# Nanobody changes against 6-carboxy-5,6,7,8-tetrahydropterin synthase

The target, bacterial 6-carboxy-5,6,7,8-tetrahydropterin synthase: MYSLRVEAEFAAAHSLTHFHGKCERLHGHNYRVRAWARGSSLGEGGMLLDFGILKSALREVVGIFDHSYLNDESAFAGDPSAERIARLVFERLEAKLSEAGADSSLLNAVEVYETPTSMARWERDGSALR

The starting nanobody binder, numbered sequentially like the target: QVQLVESGGGLVQAGGSLRLSCAASGRTSSIFVSGWFRQAPGKEREFVAVVLVGNGKTDYAHSVKGRFTISRDNAKNTVYLQMNSLKPEDTAVYYCAVLLRLGEWEFEDYWGQGTQVTVSS

All structures and effects on binding described here are computed, not measured.

## The CDR loops around target Ala13 and His67

Trial 1. How does the starting binder respond to p.Leu52Phe, p.Gly54Leu and p.Lys57Arg in CDR2, with p.Glu104Arg in CDR3?

Result: It ranks better, and this variant becomes the working design. Leu52 lay against target His67 and Ser68; the larger Phe also reaches Ala13 and Tyr69. Leu54 rests on target His67, which Gly only grazed, and Arg57 adds a hydrogen bond to the target's Ile64 backbone. Arg104 swaps a salt bridge with target Arg32 for one with Glu9. No single change can take the credit.

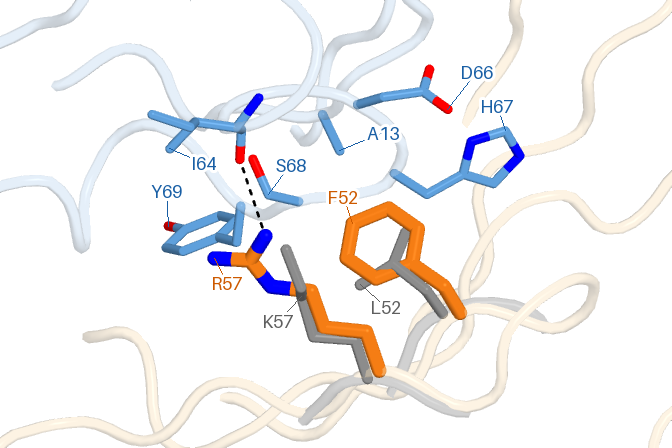
Changes p.Leu52Phe and p.Lys57Arg near target Ala13, Ile64 and Asp66 to Tyr69, with old side chains gray, new ones orange and target residues blue. Each close-up shows one of several predicted models, with close polar atoms joined by dashes; a bond that most other predictions lack is treated as absent in the text.

Trial 2. What does p.Val33Pro do in CDR1?

Result: The variant ranks far worse. Binder Val33 only brushes target Ala13 and Leu26, yet with Pro no reliable binding arrangement emerges. Proline restricts the backbone and lacks an amide hydrogen, so it may distort the loop.

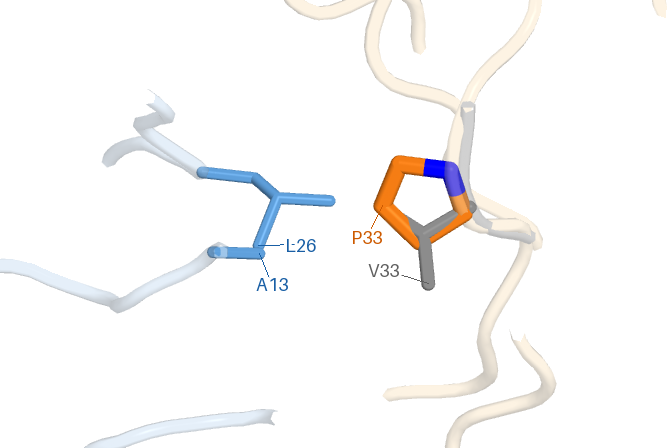
Change p.Val33Pro, overlaid on the earlier pose, beside target Ala13 and Leu26.

Trial 3. What follows from p.Arg57Tyr, p.Ala97Val, p.Trp105Leu and p.Phe107Asn together?

Result: A large predicted loss, with the binder's placement uncertain. In the working design, Trp105 covers target Glu114 to Pro116, Phe107 covers Gly28 to Asn30, and Arg57 bonds to Ile64, while Ala97 hardly meets Leu26. Removing both CDR3 aromatics could be costly, but the changes cannot be separated.

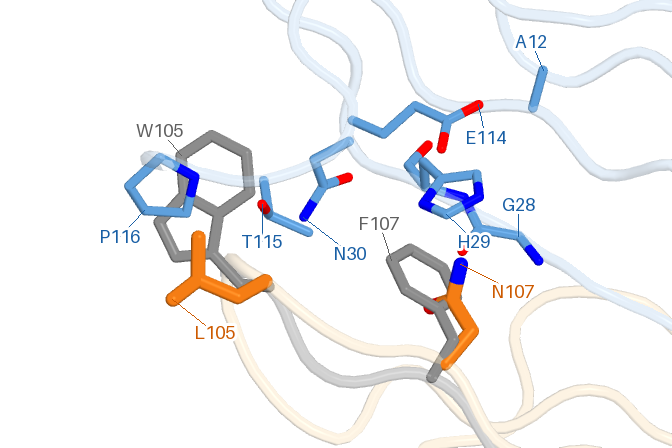
Changes p.Trp105Leu and p.Phe107Asn, overlaid on the earlier pose, near target Gly28 to Asn30 and Glu114 to Pro116.

Trial 4. How do p.Phe32Tyr, p.Arg57Leu, p.Gly103Ser and p.Phe107Ile fare?

Result: They come out far behind in the prediction, and the modelled complex is too uncertain to interpret. Binder Gly103 had little contact to lose, but the other changes disturb Phe32 on target Ala11, Ala12 and His67, Arg57 at the Ile64 backbone, and Phe107 on Gly28 to Asn30.

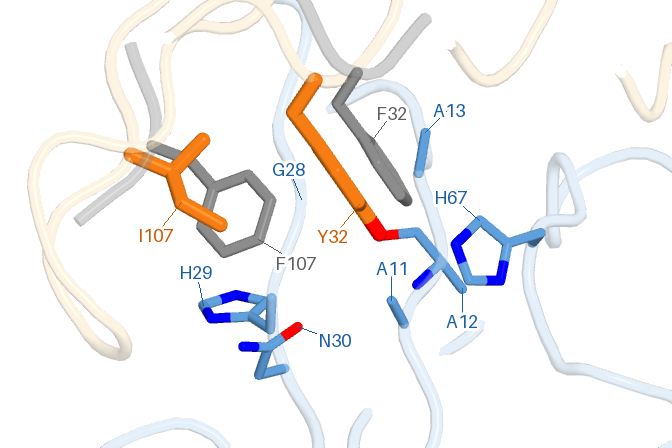
Changes p.Phe32Tyr and p.Phe107Ile near target Ala11 to Ala13, Gly28 to Asn30 and His67.

Trial 5. What is the effect of p.Val33Phe?

Result: The binder is predicted to bind more weakly. Phe33 presses on target Ala13, Leu26 and Tyr69, far more contact than Val made. However, binder Phe52 loses target Ala13, and binder Asp59 stops packing against Tyr69. The ring seems to crowd its neighbours.

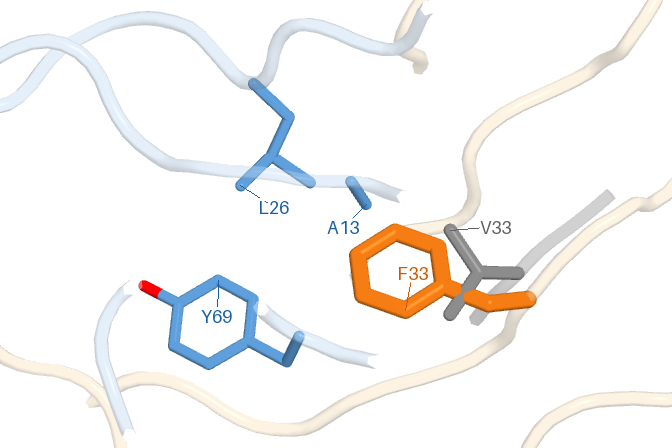
Change p.Val33Phe among target Ala13, Leu26 and Tyr69.

## CDR3 and the target stretch from Leu26 to Asn30

Trial 6. How does p.Phe107Leu compare with the working design?

Result: It ranks worse. Binder Phe107 spans target Gly28, His29 and Asn30, whereas Leu falls short of Asn30. A new backbone hydrogen bond from binder Gly103 to that residue does not compensate. A broad, flat ring probably suits this strand better than a branched chain.

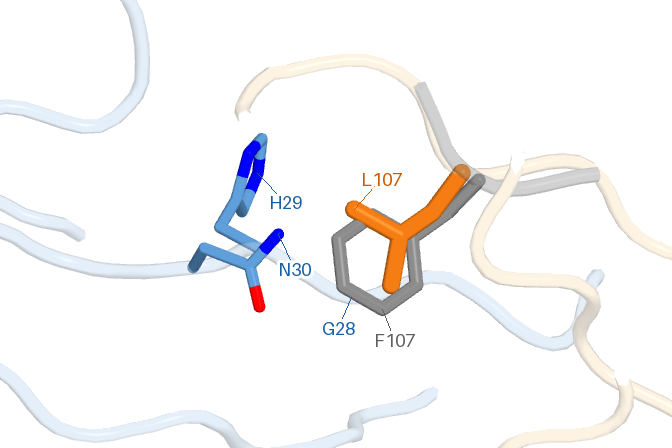
Change p.Phe107Leu against target Gly28, His29 and Asn30.

Trial 7. What happens with p.Phe52Glu, p.Arg101Tyr, p.Arg104Tyr and p.Trp105Tyr?

Result: The prediction shows a large loss. Binder Glu52 bonds to the target's Tyr69 backbone but gives up Ala13 and His67 and brings negative charge near Asp72. Tyr101 gains packing on target Ala11, Asn30 and His67, Tyr104 has no stable partner, and Tyr105 trades Glu114 and Thr115 for Asn30. Replacing a well-packed ring with an acid is a plausible cause, though not an isolated one.

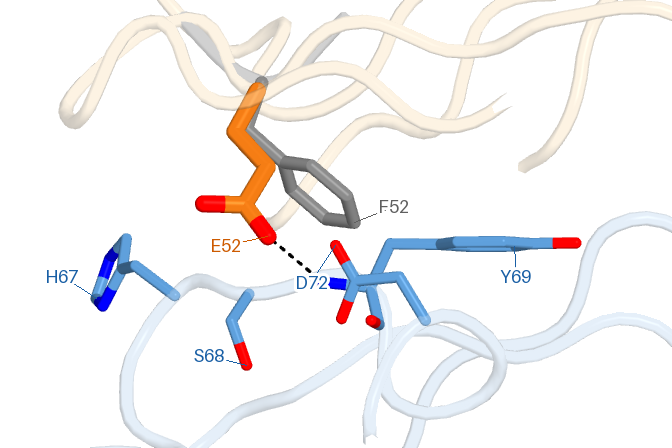
Change p.Phe52Glu, with the old binder overlaid on the new pose, near target His67, Ser68, Tyr69 and Asp72.

Trial 8. Where do p.Phe32Leu, p.Phe52Ile, p.Arg104Met and p.Phe107Pro leave the binder?

Result: It ranks far worse, with no dependable fit to the target. The changes remove the binder's rings on target Ala11 and Ala12, on His67 to Tyr69 and on Gly28 to Asn30, along with its salt bridge to Glu9. The replacements are all nonpolar, which suggests that hydrophobicity alone is not enough.

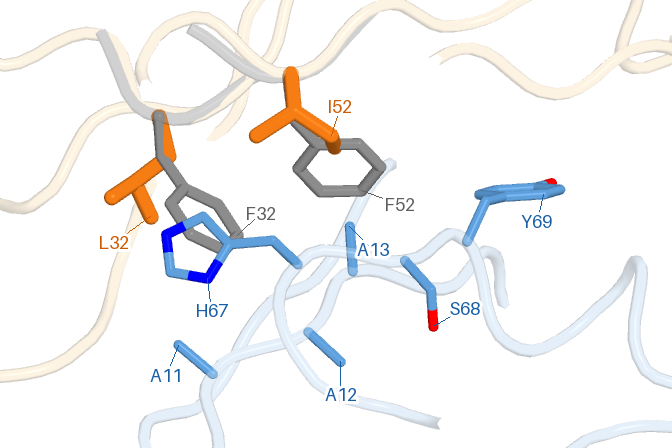
Changes p.Phe52Ile and p.Phe32Leu, overlaid on the earlier pose, near target Ala11 to Ala13 and His67 to Tyr69.

Trial 9. What does p.Gly103Pro do in CDR3?

Result: It brings a predicted gain and joins the working design. Binder Gly103 skimmed target Asn30, and Pro makes no lasting contact. Binder Trp105 now lies on Asn30, while Arg104 loses its bonds to target Glu9 and Asn30 and moves away from the like-charged Arg32. The contacts do not clearly explain the gain; proline may stiffen the loop in a useful shape.

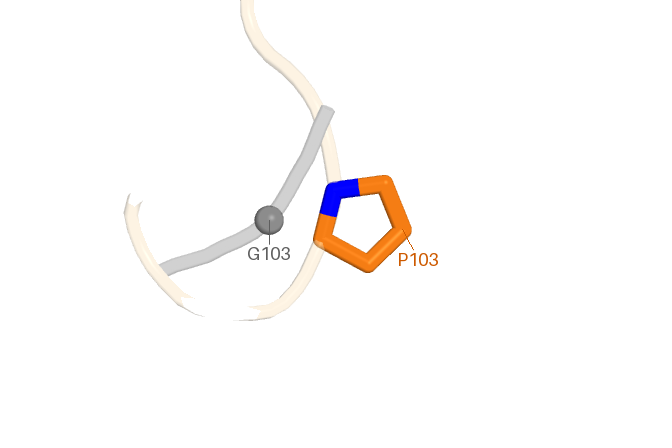
Change p.Gly103Pro, with no target residue close enough to be drawn.

Trial 10. What is the outcome of p.Leu99Gln?

Result: The variant is predicted to bind much more weakly. Like Leu, binder Gln99 sits on target Leu26 and His27, and it adds hydrogen bonds to the Leu26 and Gly28 backbones. But binder Asp109 loses its hold on target Leu26, and Trp111 leaves Arg25. The polar amide appears to unsettle a patch better served by nonpolar packing.

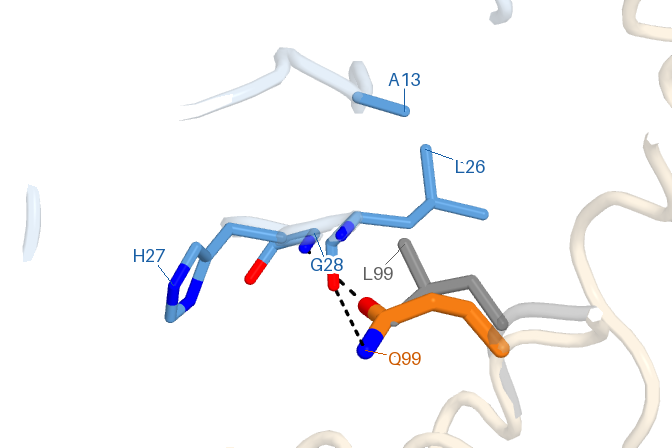
Change p.Leu99Gln near target Ala13, Leu26, His27 and Gly28.

## CDR1 and CDR2 beside target His67 to Asp72

Trial 11. How does p.Asp59Ser in CDR2 fare?

Result: It comes out ahead in the prediction and is carried forward. Binder Asp59 bonded to the target's Tyr69 backbone but sat near the like-charged Asp72. Ser gives up that bond, stays against Tyr69 and hydrogen-bonds to Asp72. Turning repulsion into a polar pairing probably explains the gain.

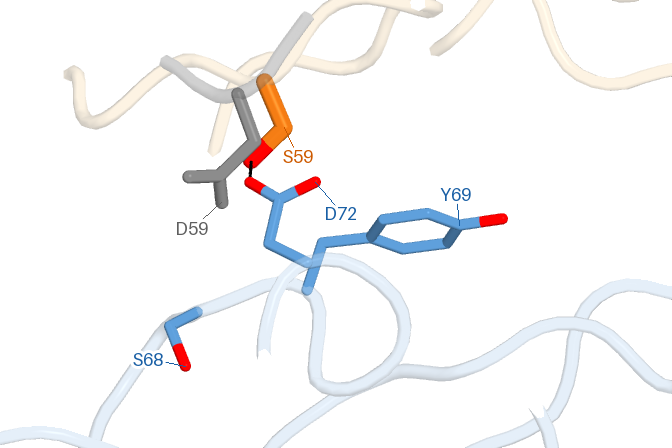
Change p.Asp59Ser beside target Ser68, Tyr69 and Asp72.

Trial 12. What does p.Phe32Asp do in CDR1?

Result: It causes a large predicted loss. Binder Phe32 nestles against target Ala11, Ala12 and His67, whereas Asp holds no consistent contact, and binder Trp105 also loses target Pro116. A short, charged side chain seems poorly suited to this largely nonpolar spot.

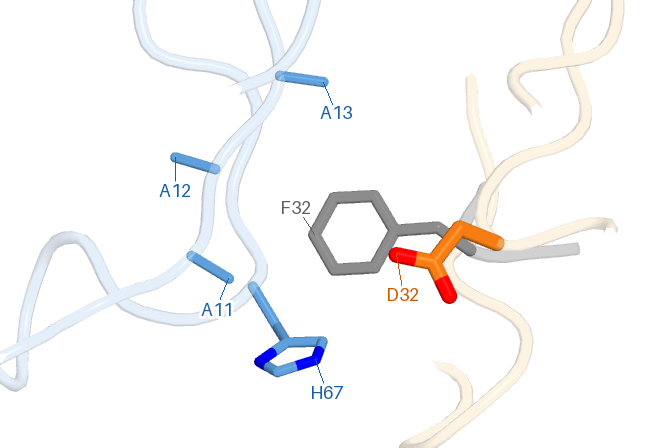
Change p.Phe32Asp near target Ala11 to Ala13 and His67.

Trial 13. What about p.Phe32Tyr alone?

Result: The variant ranks worse. Binder Tyr32 keeps the ring's contacts and adds hydrogen bonds to the target's Ala11 and Ala12 backbones, so the contacts do not account for the loss. Burying the hydroxyl may cost more than those bonds return.

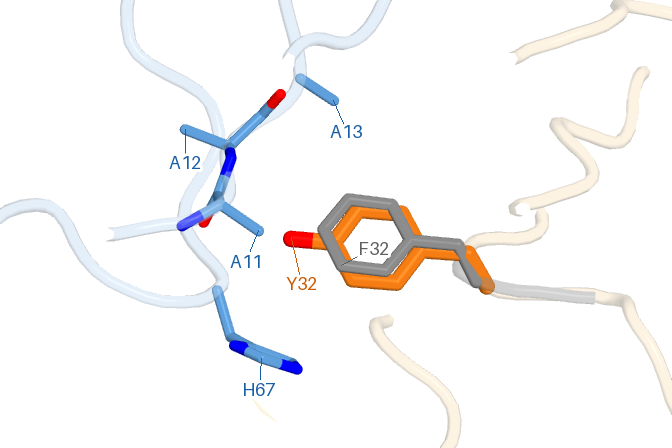
Change p.Phe32Tyr against target Ala11 to Ala13 and His67.

Trial 14. How do p.Phe32Ile, p.Phe52Trp, p.Arg57Ser and p.Trp105Glu work together?

Result: They fall far behind in the prediction. Binder Trp52 spreads onto target Ala11 and Ala12 and bonds to the His67 backbone, but leaves Tyr69. Ile32 finds no firm contact, Ser57 loses Arg's bonds to the target's Ile64 and Asp66 backbones, and Glu105 scarcely reaches Asn30 and Pro116. These losses probably outweigh anything Trp52 offers.

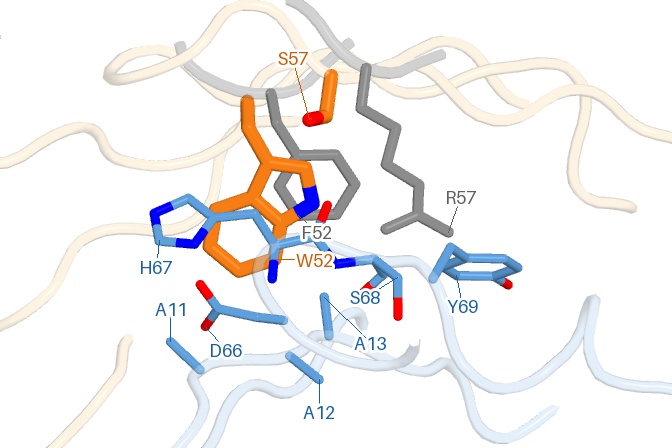
Changes p.Phe52Trp and p.Arg57Ser near target Ala11 to Ala13 and Asp66 to Tyr69.

Trial 15. What follows from p.Leu54Gly, which restores the starting residue?

Result: Predicted binding is about the same, and the working design keeps Leu. Gly largely gives up target His67, but binder Asn55 moves against it, perhaps compensating. Leu54 appears dispensable in this setting.

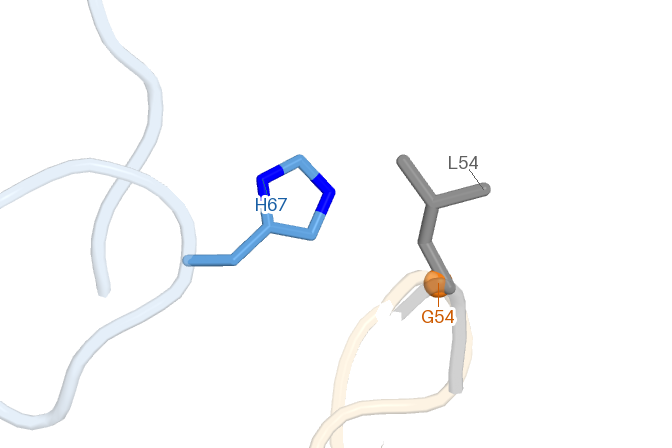
Change p.Leu54Gly beside target His67.

Trial 16. What is the effect of p.Phe32Lys?

Result: The binder ranks far worse. Lys32 fails to settle on target Ala11, Ala12 or His67; binder Arg57 also loses target Ser68, and Arg101 its bond to Asn30. With Asp and Tyr, this points to a preference for a plain nonpolar ring over either charge or an added hydroxyl.

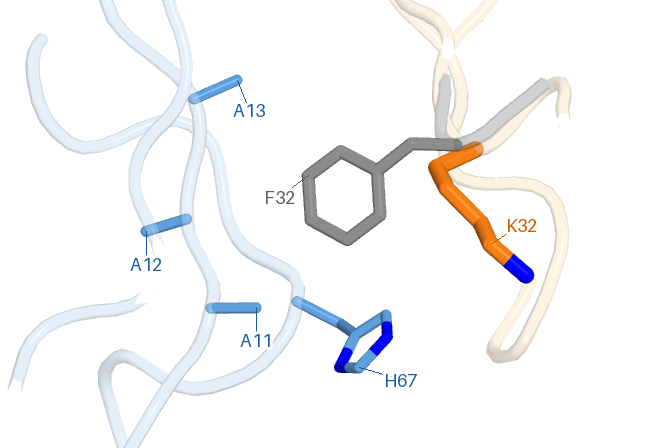
Change p.Phe32Lys near target Ala11 to Ala13 and His67.

## The CDR3 base and target Glu24 to Leu26

Trial 17. What comes of p.Phe32Tyr, p.Arg57Lys, p.Trp105Asp and p.Asp109Ile?

Result: The combination is predicted to bind more weakly. Binder Ile109 stays on target Leu26 but loses Asp's backbone bond there and its salt bridge with Arg25. Lys57 keeps the bond to target Asp66 but not Ile64, and Asp105 bonds to Asn30 while still touching Pro116. Tyr32 repeats its backbone bonds; since it ranks worse alone, the other changes' share is unclear.

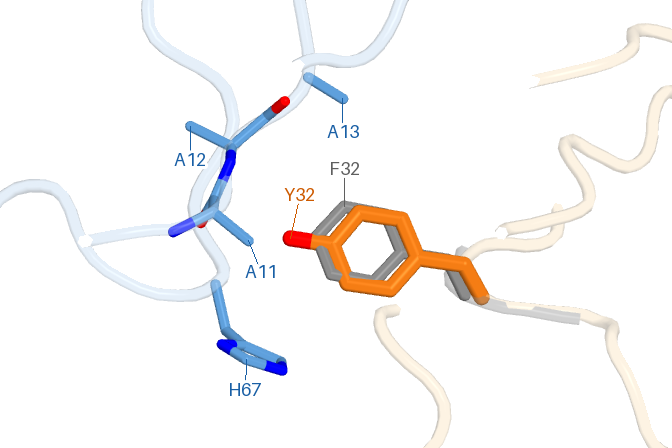
Change p.Phe32Tyr beside target Ala11 to Ala13 and His67.

Trial 18. How do p.Arg57Thr, p.Arg101His, p.Trp105Gln and p.Asp109Lys compare?

Result: They rank far worse. Binder Lys109 switches the salt bridge from target Arg25 to Glu24, and His101 preserves the bond to Asn30. Thr57 loses the backbone bonds to target Ile64 and Asp66, and Gln105 loses the packing on Asn30 and Pro116. The shorter side chains may be responsible, but so may the reversed charge.

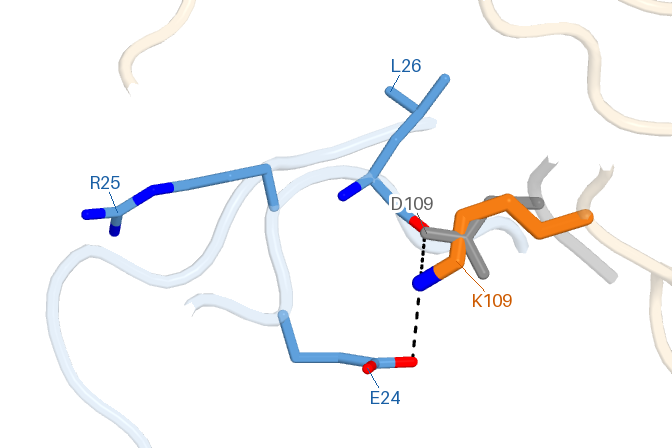
Change p.Asp109Lys near target Glu24, Arg25 and Leu26.

## The whole interface

The best design is the working design from trial 11, carrying p.Leu52Phe, p.Gly54Leu, p.Lys57Arg, p.Asp59Ser, p.Gly103Pro and p.Glu104Arg. It ranks far better than the start, and its interface is predicted with confidence.

Its sequence: QVQLVESGGGLVQAGGSLRLSCAASGRTSSIFVSGWFRQAPGKEREFVAVVFVLNGRTSYAHSVKGRFTISRDNAKNTVYLQMNSLKPEDTAVYYCAVLLRLPRWEFEDYWGQGTQVTVSS

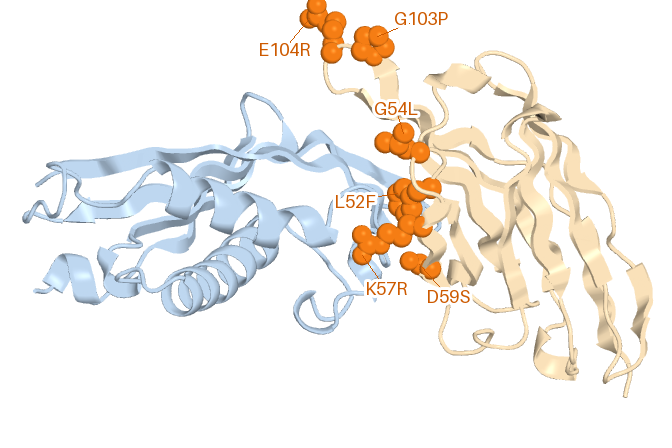
The final complex, with the target pale blue, the binder pale orange and side chains that differ from the start as orange spheres.

## What this target wants from a binder

The predictions favor nonpolar packing at the centre of the interface. Single changes support binder Phe32 on target Ala11, Ala12 and His67, Leu99 on Leu26 and His27, and Phe107 on Gly28 to Asn30. They also favor a small, neutral hydrogen-bonding residue, Ser59, facing target Asp72, and Pro103 within CDR3. At binder position 33, Val is preferred to Phe or Pro.

Other features are changed only in combination, so their support is weaker: binder Phe52 across target Ala13 and His67 to Tyr69, the long Arg57 reaching the Ile64 and Asp66 backbones, Arg101 bonding to Asn30, Trp105 on Asn30 and Pro116, and Asp109 paired with Arg25. Binder Leu54 matters little, and Arg104 ends with no steady target contact.

The predictions argue against charge or a hydroxyl at binder position 32, an amide at 99, an acid near target Asp72, and stripping away aromatic rings. Extra contacts are no guarantee: Tyr32, Phe33 and Gln99 each add some, and each ranks worse.